# Fitting a helical minibinder to a LysR family regulator

A surface that mixes oily and charged side chains poses a chemical problem: a binder must cover the nonpolar patches without depriving nearby polar groups of partners. The target here, a LysR family transcriptional regulator from Hyphomicrobiales (possibly a single domain of it), presents such a surface to a 73-residue, three-helix minibinder.

Target sequence: MLIHDLQHFIVLARERNFIRAAEACNVTKAVVETSICDLEKYLEAPLISTRSSPVTLTARGEKALLWARKIIDEYEMMQAELSRTRRQ

Starting binder: MSEEEEEEEELEKLVEAMLKLIEELAKDLSPETLEQLKKLAEELKRNPKNEEARRIAAFFKRVYAAMKMLAKA

Predicted starting complex, target first:
Amino acid sequence: MLIHDLQHFIVLARERNFIRAAEACNVTKAVVETSICDLEKYLEAPLISTRSSPVTLTARGEKALLWARKIIDEYEMMQAELSRTRRQ
Amino acid sequence: MSEEEEEEEELEKLVEAMLKLIEELAKDLSPETLEQLKKLAEELKRNPKNEEARRIAAFFKRVYAAMKMLAKA
């Protein structure tokens, strides 16, 4: 699911370490790696430049990160509104 | 042309856009979120002045727009 892949990508960019990102997301390292692979397939471009710690992004990865943050911010606000509507 | 008729047309366009965007983003949304959004679209049809449903529809449109920008960048 694209939303989970974007969430994992944002955390990876913050932690700059696949193992720490996996821990922060409560998933395995393999799940984070699959999320990045799927996201790169979706965007038809590499997002990660250096995979060993510290992890670094390509130029396309930096651009994708900006939009990923925007998407997740709006998505979370939408879900918060949905929870408020459900409780009413 | 009255303001009331223009507002009704805007709402109808919003509901139609919301339903279309739900369909386009189905793979990217959880089944729970999809169900909730569909219920809110129906709520807008029944109660066009529901401000909470309108706010959620606006968030949904912004999410979709940002996803399109992600794909273009």

All structures and binding effects are model predictions, and experiments might show otherwise. Each variant is made from the best design so far and compared with it. Replacements are always in the binder.

## Helices 2 and 3

Met67→Ala probably brings a loss in predicted affinity. In helix 3, the methionine rests against the target's Ile3 and Ile71, whereas alanine only grazes Ile71. A long nonpolar side chain appears to be needed to span this gap, so methionine stays.

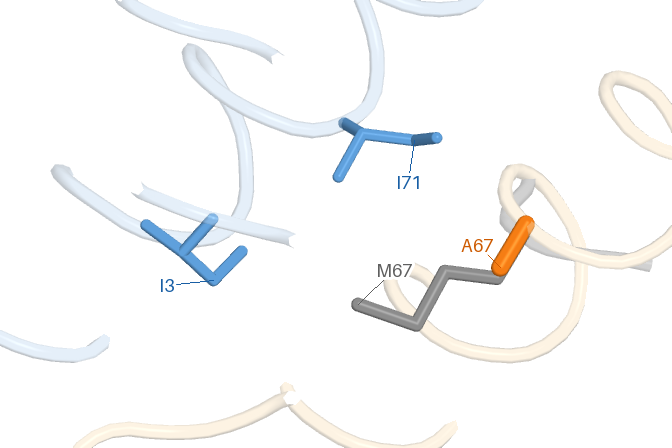
Met67→Ala near target Ile3 and Ile71, with the old side chain gray, the new one orange and target residues blue. These views use one predicted model apiece and draw its polar contacts as dashes; the discussion ignores those that don't recur across predictions.

The Thr33→Asp variant is predicted to gain affinity. Threonine, in helix 2, hydrogen-bonds to target Gln79. Aspartate instead lies against target Leu82 and forms a salt bridge with Arg86, which the binder's Gln36 now also engages. Pairing opposite charges plausibly explains the gain, and this becomes the best design so far.

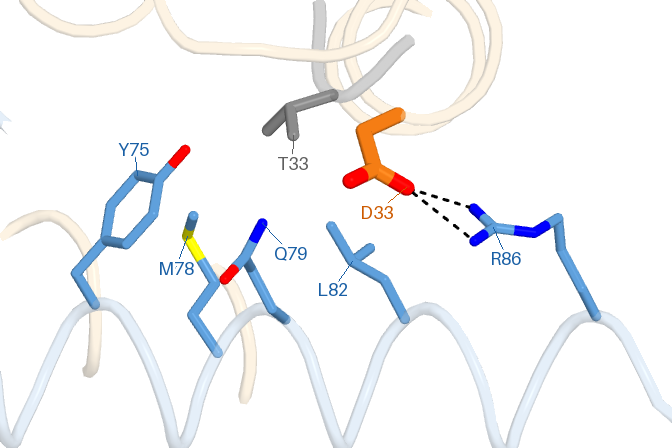
Thr33→Asp with target Tyr75, Met78, Gln79, Leu82 and Arg86.

Relative to that design, Ala66→Ile makes the modelled interaction weaker. Alanine in helix 3 touches target Ile71, and isoleucine extends the contact to Trp67 and Lys70. Added contact does not explain a loss, but a side chain branched at its β-carbon may sit awkwardly in this helix. Alanine is retained.

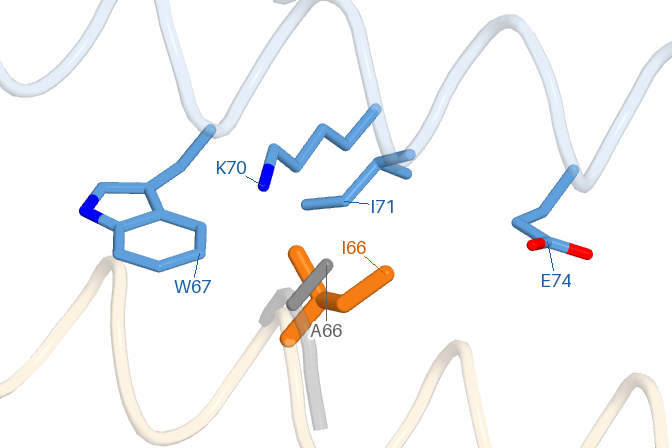
Ala66→Ile with target Trp67, Lys70, Ile71 and Glu74.

Gln36→Asn destabilizes the computed complex. From helix 2, glutamine lies against target Leu82 and Arg86, hydrogen-bonding to the backbone of the former and the side chain of the latter. Asparagine offers the same amide on a shorter stalk and scarcely reaches either. Reach seems to matter, and glutamine stays.

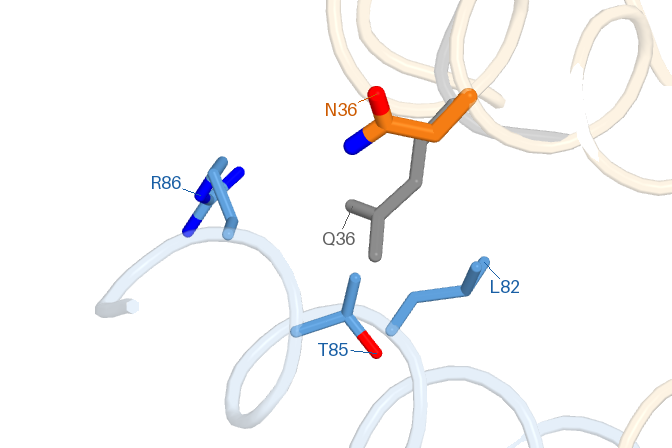
Gln36→Asn with target Leu82, Thr85 and Arg86.

Carrying Ala66→Leu, the binder is expected to attach about as firmly as before. Leucine adds target Trp67, Lys70 and Glu74 to alanine's contact with Ile71. It branches farther from the backbone than isoleucine, which may be why it is tolerated, but the extra bulk earns nothing and is not kept.

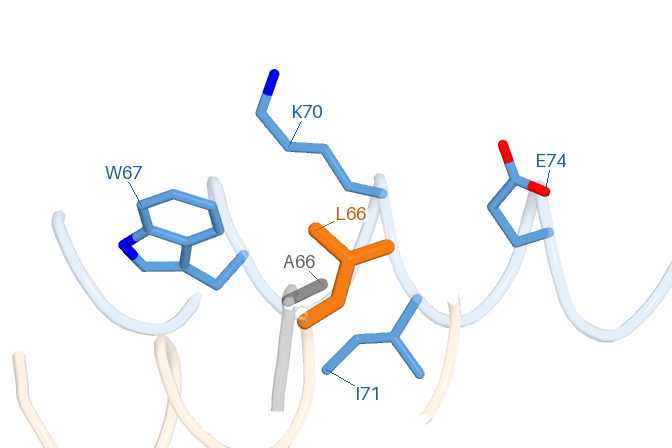
Ala66→Leu with target Trp67, Lys70, Ile71 and Glu74.

## Around the binder's C-terminus

Ala73→Leu probably makes no real difference to predicted affinity. The terminal alanine touches target Lys63 and hydrogen-bonds through its backbone to Arg60. Leucine keeps that bond and spreads onto target Arg60, Ala64 and Trp67, while binder Leu70 loses its own backbone bond to Arg60. These changes may cancel, and alanine remains.

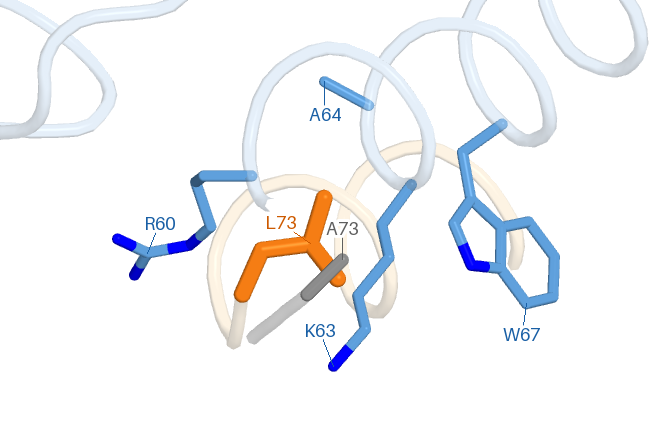
Ala73→Leu with target Arg60, Lys63, Ala64 and Trp67.

The Leu70→Gln variant is predicted to lose a great deal of affinity. Near the end of helix 3, leucine fills a pocket lined by the target's Leu6, Leu43, Ala64, Trp67 and Ile71. Glutamine retains only the Trp67 contact, and the backbone bond to target Arg60 disappears. An amide is presumably too costly to bury among these nonpolar groups, so leucine stays.

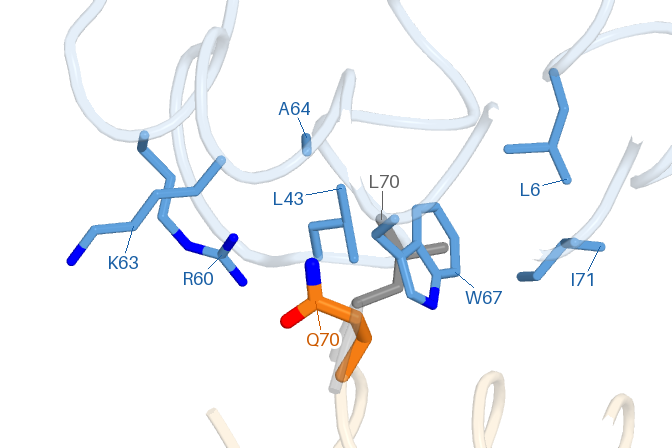
Leu70→Gln with target Leu6, Leu43, Arg60, Lys63, Ala64, Trp67 and Ile71.

Compared with the best design so far, Leu25→Ile/Leu70→Ser makes the modelled interaction much weaker. Isoleucine in helix 1 preserves leucine's contacts with target Ile3 and Tyr75. Serine keeps the backbone bond to target Arg60 but, of the pocket lining, touches only Trp67. The vacated pocket is the likelier cause, given the glutamine result, although the pair cannot be separated. Neither replacement is kept.

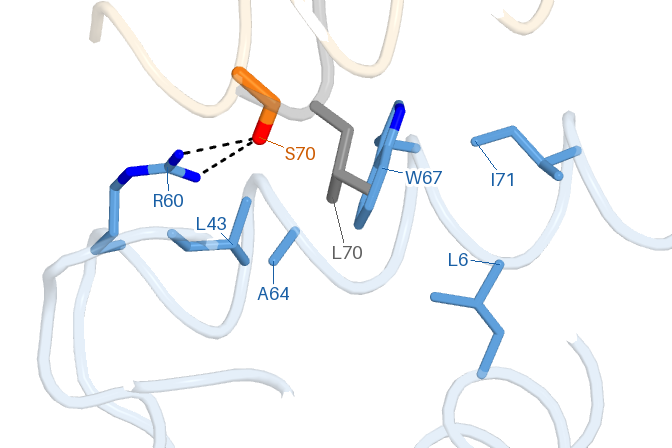
Leu70→Ser with target Leu6, Leu43, Arg60, Ala64, Trp67 and Ile71.

## The loops and neighboring helices

Leu29→Ala destabilizes the predicted complex. In the loop after helix 1, leucine packs against target Tyr75, which alanine hardly meets. Binder Ala26 picks up contact with the tyrosine, but binder Asp28 loses hydrogen bonds to the target's N-terminal backbone. Leucine may both cover the ring and position its neighbor, and it is retained.

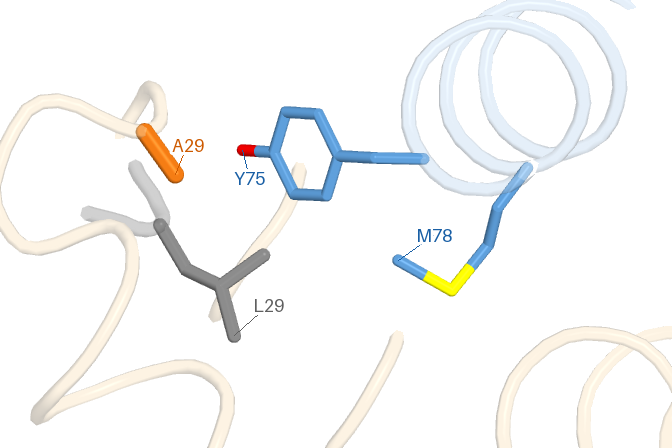
Leu29→Ala with target Tyr75 and Met78.

With Phe60→Leu/Ala73→Asn, the binder is expected to attach more firmly. Leucine in helix 3 packs on target Met78, as phenylalanine does. The terminal asparagine only brushes target Arg60, giving up alanine's backbone bond and its contact with target Lys63. Meanwhile, binder Asp28 trades a hydrogen bond to target Leu2 for bonds to His4. These contacts do not clearly explain the gain, and neither replacement can be credited alone. Both enter the best design so far.

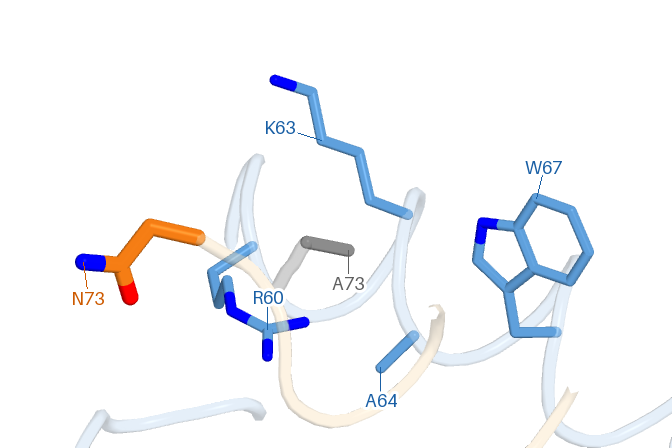
Ala73→Asn with target Arg60, Lys63, Ala64 and Trp67.

Pro31→Glu probably leaves predicted affinity where it is. Neither residue makes lasting contact with the target from this position in helix 2, so the new charge apparently has nothing to act on. Proline stays.

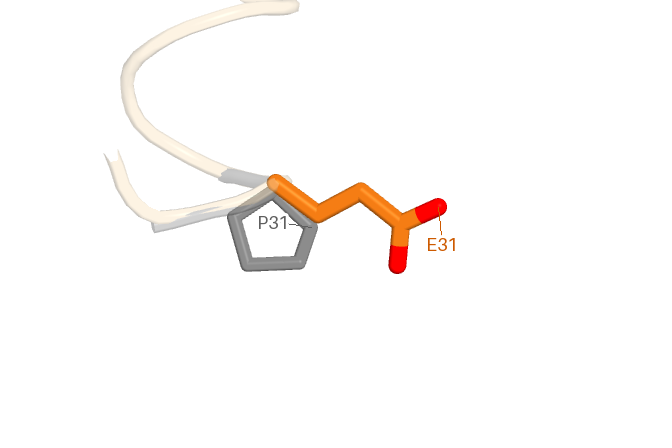
Pro31→Glu, with no target residue close enough to be drawn.

## The polar edges

The Asp28→Thr variant is predicted to lose affinity. At the end of helix 1, aspartate lies against target Leu2 and Ile3. It hydrogen-bonds to the backbone of Ile3 and His4, to the His4 side chain and, through its own backbone, to target Tyr75. Threonine merely touches Ile3. A carboxylate suits the free backbone NH groups at the start of a helix, and a hydroxyl seems a poor substitute here. Aspartate stays.

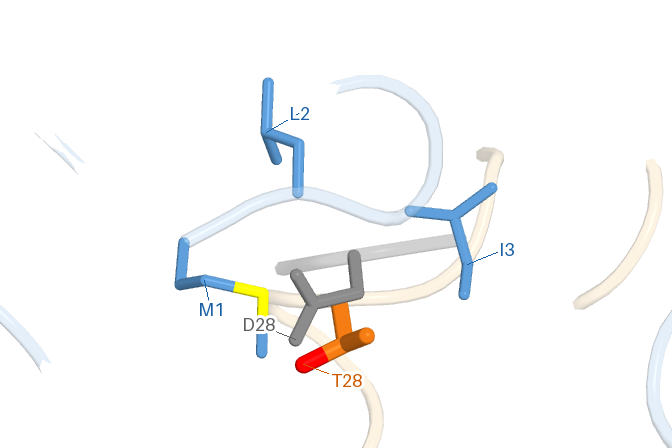
Asp28→Thr with target Met1, Leu2 and Ile3, the old binder laid onto the new pose.

Against the best design so far, Gln36→His makes the computed interaction far weaker. Histidine touches target Leu82 and Arg86 but makes none of glutamine's hydrogen bonds. Together with the asparagine result, this suggests that the site needs an amide on a long, flexible side chain. Glutamine is retained.

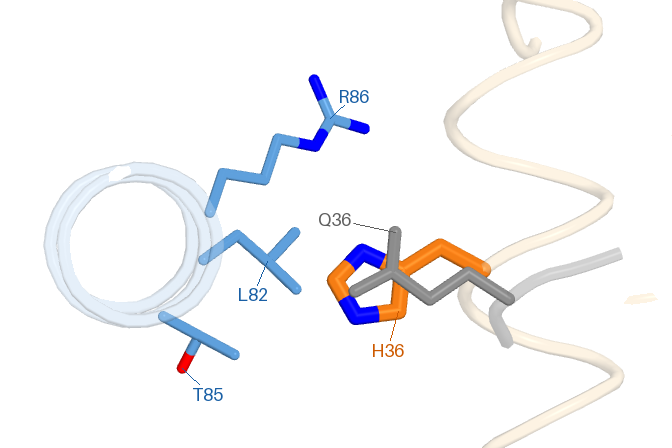
Gln36→His with target Leu82, Thr85 and Arg86, the old binder laid onto the new pose.

Arg55→Phe leaves the stability of the modelled complex essentially unchanged. Arginine in helix 3 forms a salt bridge with target Glu81, while phenylalanine simply rests against that residue. Either this ion pair contributes little or the packing makes up for it. Arginine remains.

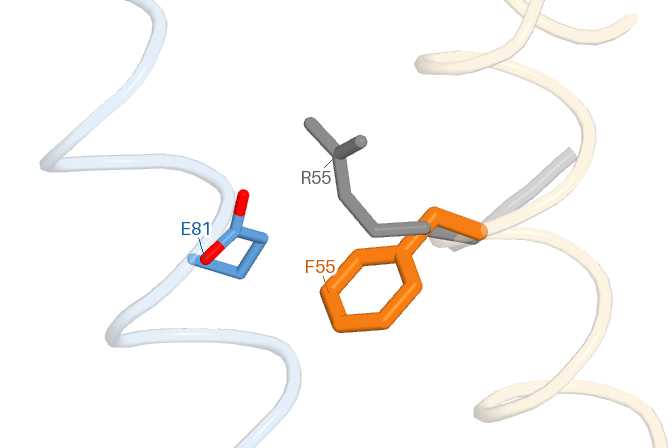
Arg55→Phe with target Glu81.

Carrying Glu32→Tyr/Asp33→Leu, the binder is expected to attach less firmly. Both helix 2 acids form salt bridges with target Arg86. Tyrosine barely reaches the arginine, and leucine settles against target Gln79 and Leu82. Lost charge pairing is a likely cause, consistent with the Thr33→Asp result, though each replacement's share is unknown. Both acids stay.

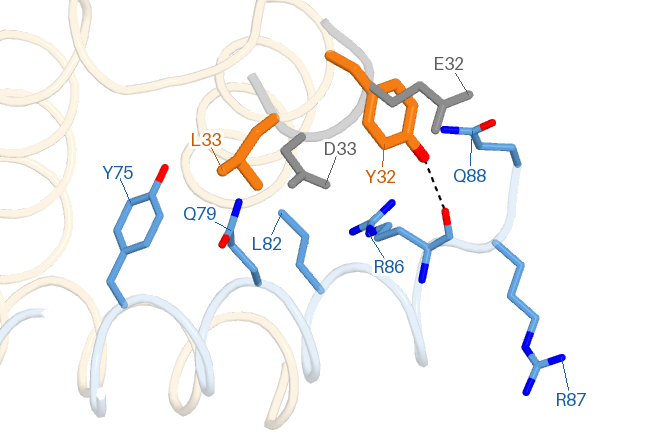
Glu32→Tyr/Asp33→Leu with target Tyr75, Gln79, Leu82, Arg86, Arg87 and Gln88.

Asp28→Trp probably costs predicted affinity. Tryptophan reaches target Leu2, Leu6 and Tyr42 and forms a backbone-to-backbone hydrogen bond with Ile3. However, the carboxylate's bonds vanish, and binder Leu25 loses contact with target Ile3 and Tyr75. The new packing apparently cannot repay these losses, and it is not kept.

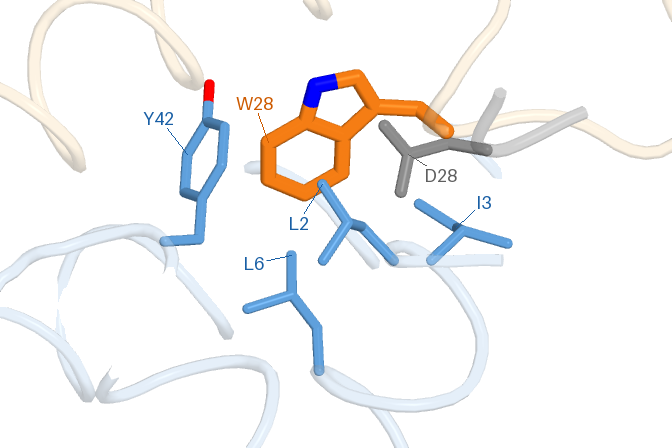
Asp28→Trp with target Leu2, Ile3, Leu6 and Tyr42, the old binder laid onto the new pose.

The Asp28→His variant is predicted to lose much affinity. Histidine touches only target Met1 and reproduces none of aspartate's hydrogen bonds. As with threonine and tryptophan, the missing carboxylate is the likely common cause, so polarity alone seems insufficient. Aspartate again stays.

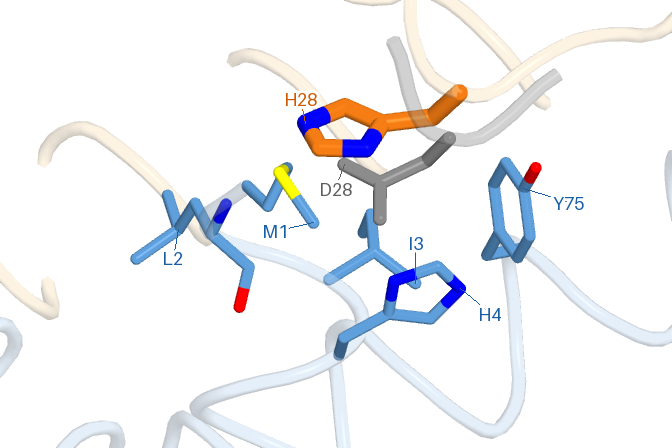
Asp28→His with target Met1, Leu2, Ile3, His4 and Tyr75.

## The contact face of helix 3

Relative to the best design so far, Val63→Ile makes the modelled interaction stronger. In this design valine packs only against target Glu74, while isoleucine also reaches Tyr75 and Met78. The added carbon probably fills spare room beside these residues without altering the branching next to the backbone. This variant becomes the best design so far.

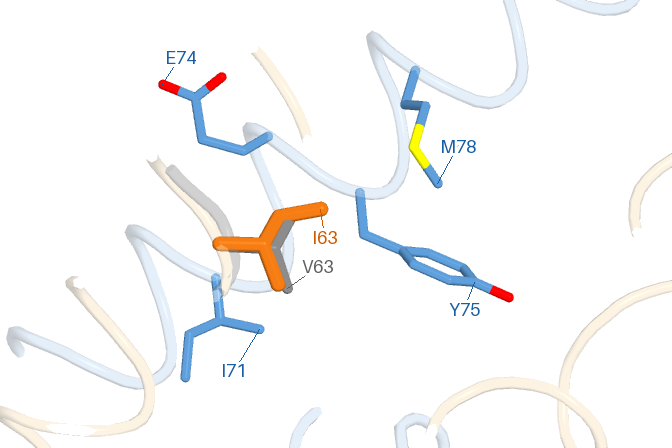
Val63→Ile with target Ile71, Glu74, Tyr75 and Met78.

Ala71→Lys has no appreciable effect on the stability of the computed complex. Alanine, at the end of helix 3, skims target Tyr42, Leu43 and Arg60. Lysine lies against Tyr42 but forms no salt bridge, and this peripheral contact seems to add little. Alanine is retained.

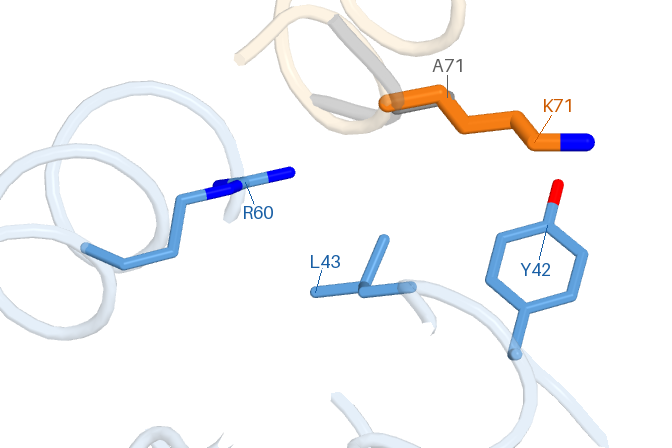
Ala71→Lys with target Tyr42, Leu43 and Arg60.

## The interface as a whole

The best design overall carries Thr33→Asp/Phe60→Leu/Val63→Ile/Ala73→Asn. It is predicted to bind far better than the starting design, with a confidently modelled interface.

Final binder: MSEEEEEEEELEKLVEAMLKLIEELAKDLSPEDLEQLKKLAEELKRNPKNEEARRIAAFLKRIYAAMKMLAKN

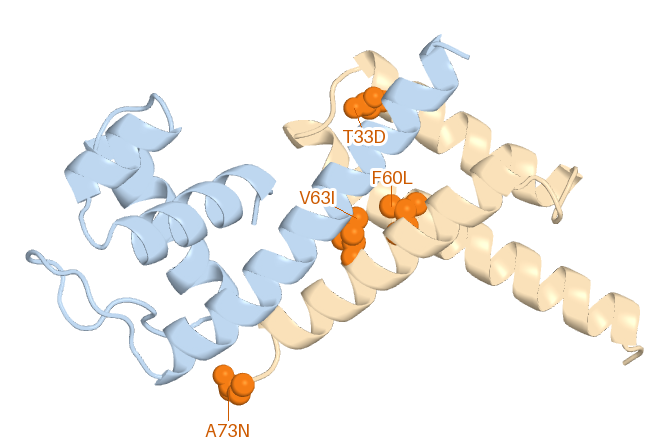
The final complex, with the target pale blue, the binder pale orange and side chains that differ from the start as orange spheres.

The predictions favor a closely fitted nonpolar center. Binder Leu70 occupies the pocket formed by target Leu6, Leu43, Ala64, Trp67 and Ile71. Binder Met67 supplies the length to pack on target Ile71, Leu29 covers target Tyr75, and Ile63 fits against target Tyr75 and Met78. Binder Leu60 also meets Met78, though its individual benefit is unresolved, as is that of Asn73.

At the edges, the predictions favor specific polar groups: aspartate at binder position 28 for the target's Ile3 and His4, glutamine at 36 for the target's Leu82 backbone and Arg86, and acids at 32 and 33 for the same arginine, with the clearer evidence at 33.

They disfavor polar side chains at binder position 70, truncation at 29 or 67, isoleucine at 66, and the substitutes tried at 28 and 36. The single replacements tried at 31, 55, 71 and 73 change little. Extra bulk is predicted to help where it seems to fill a gap in the center, but simply touching more of the target is not enough.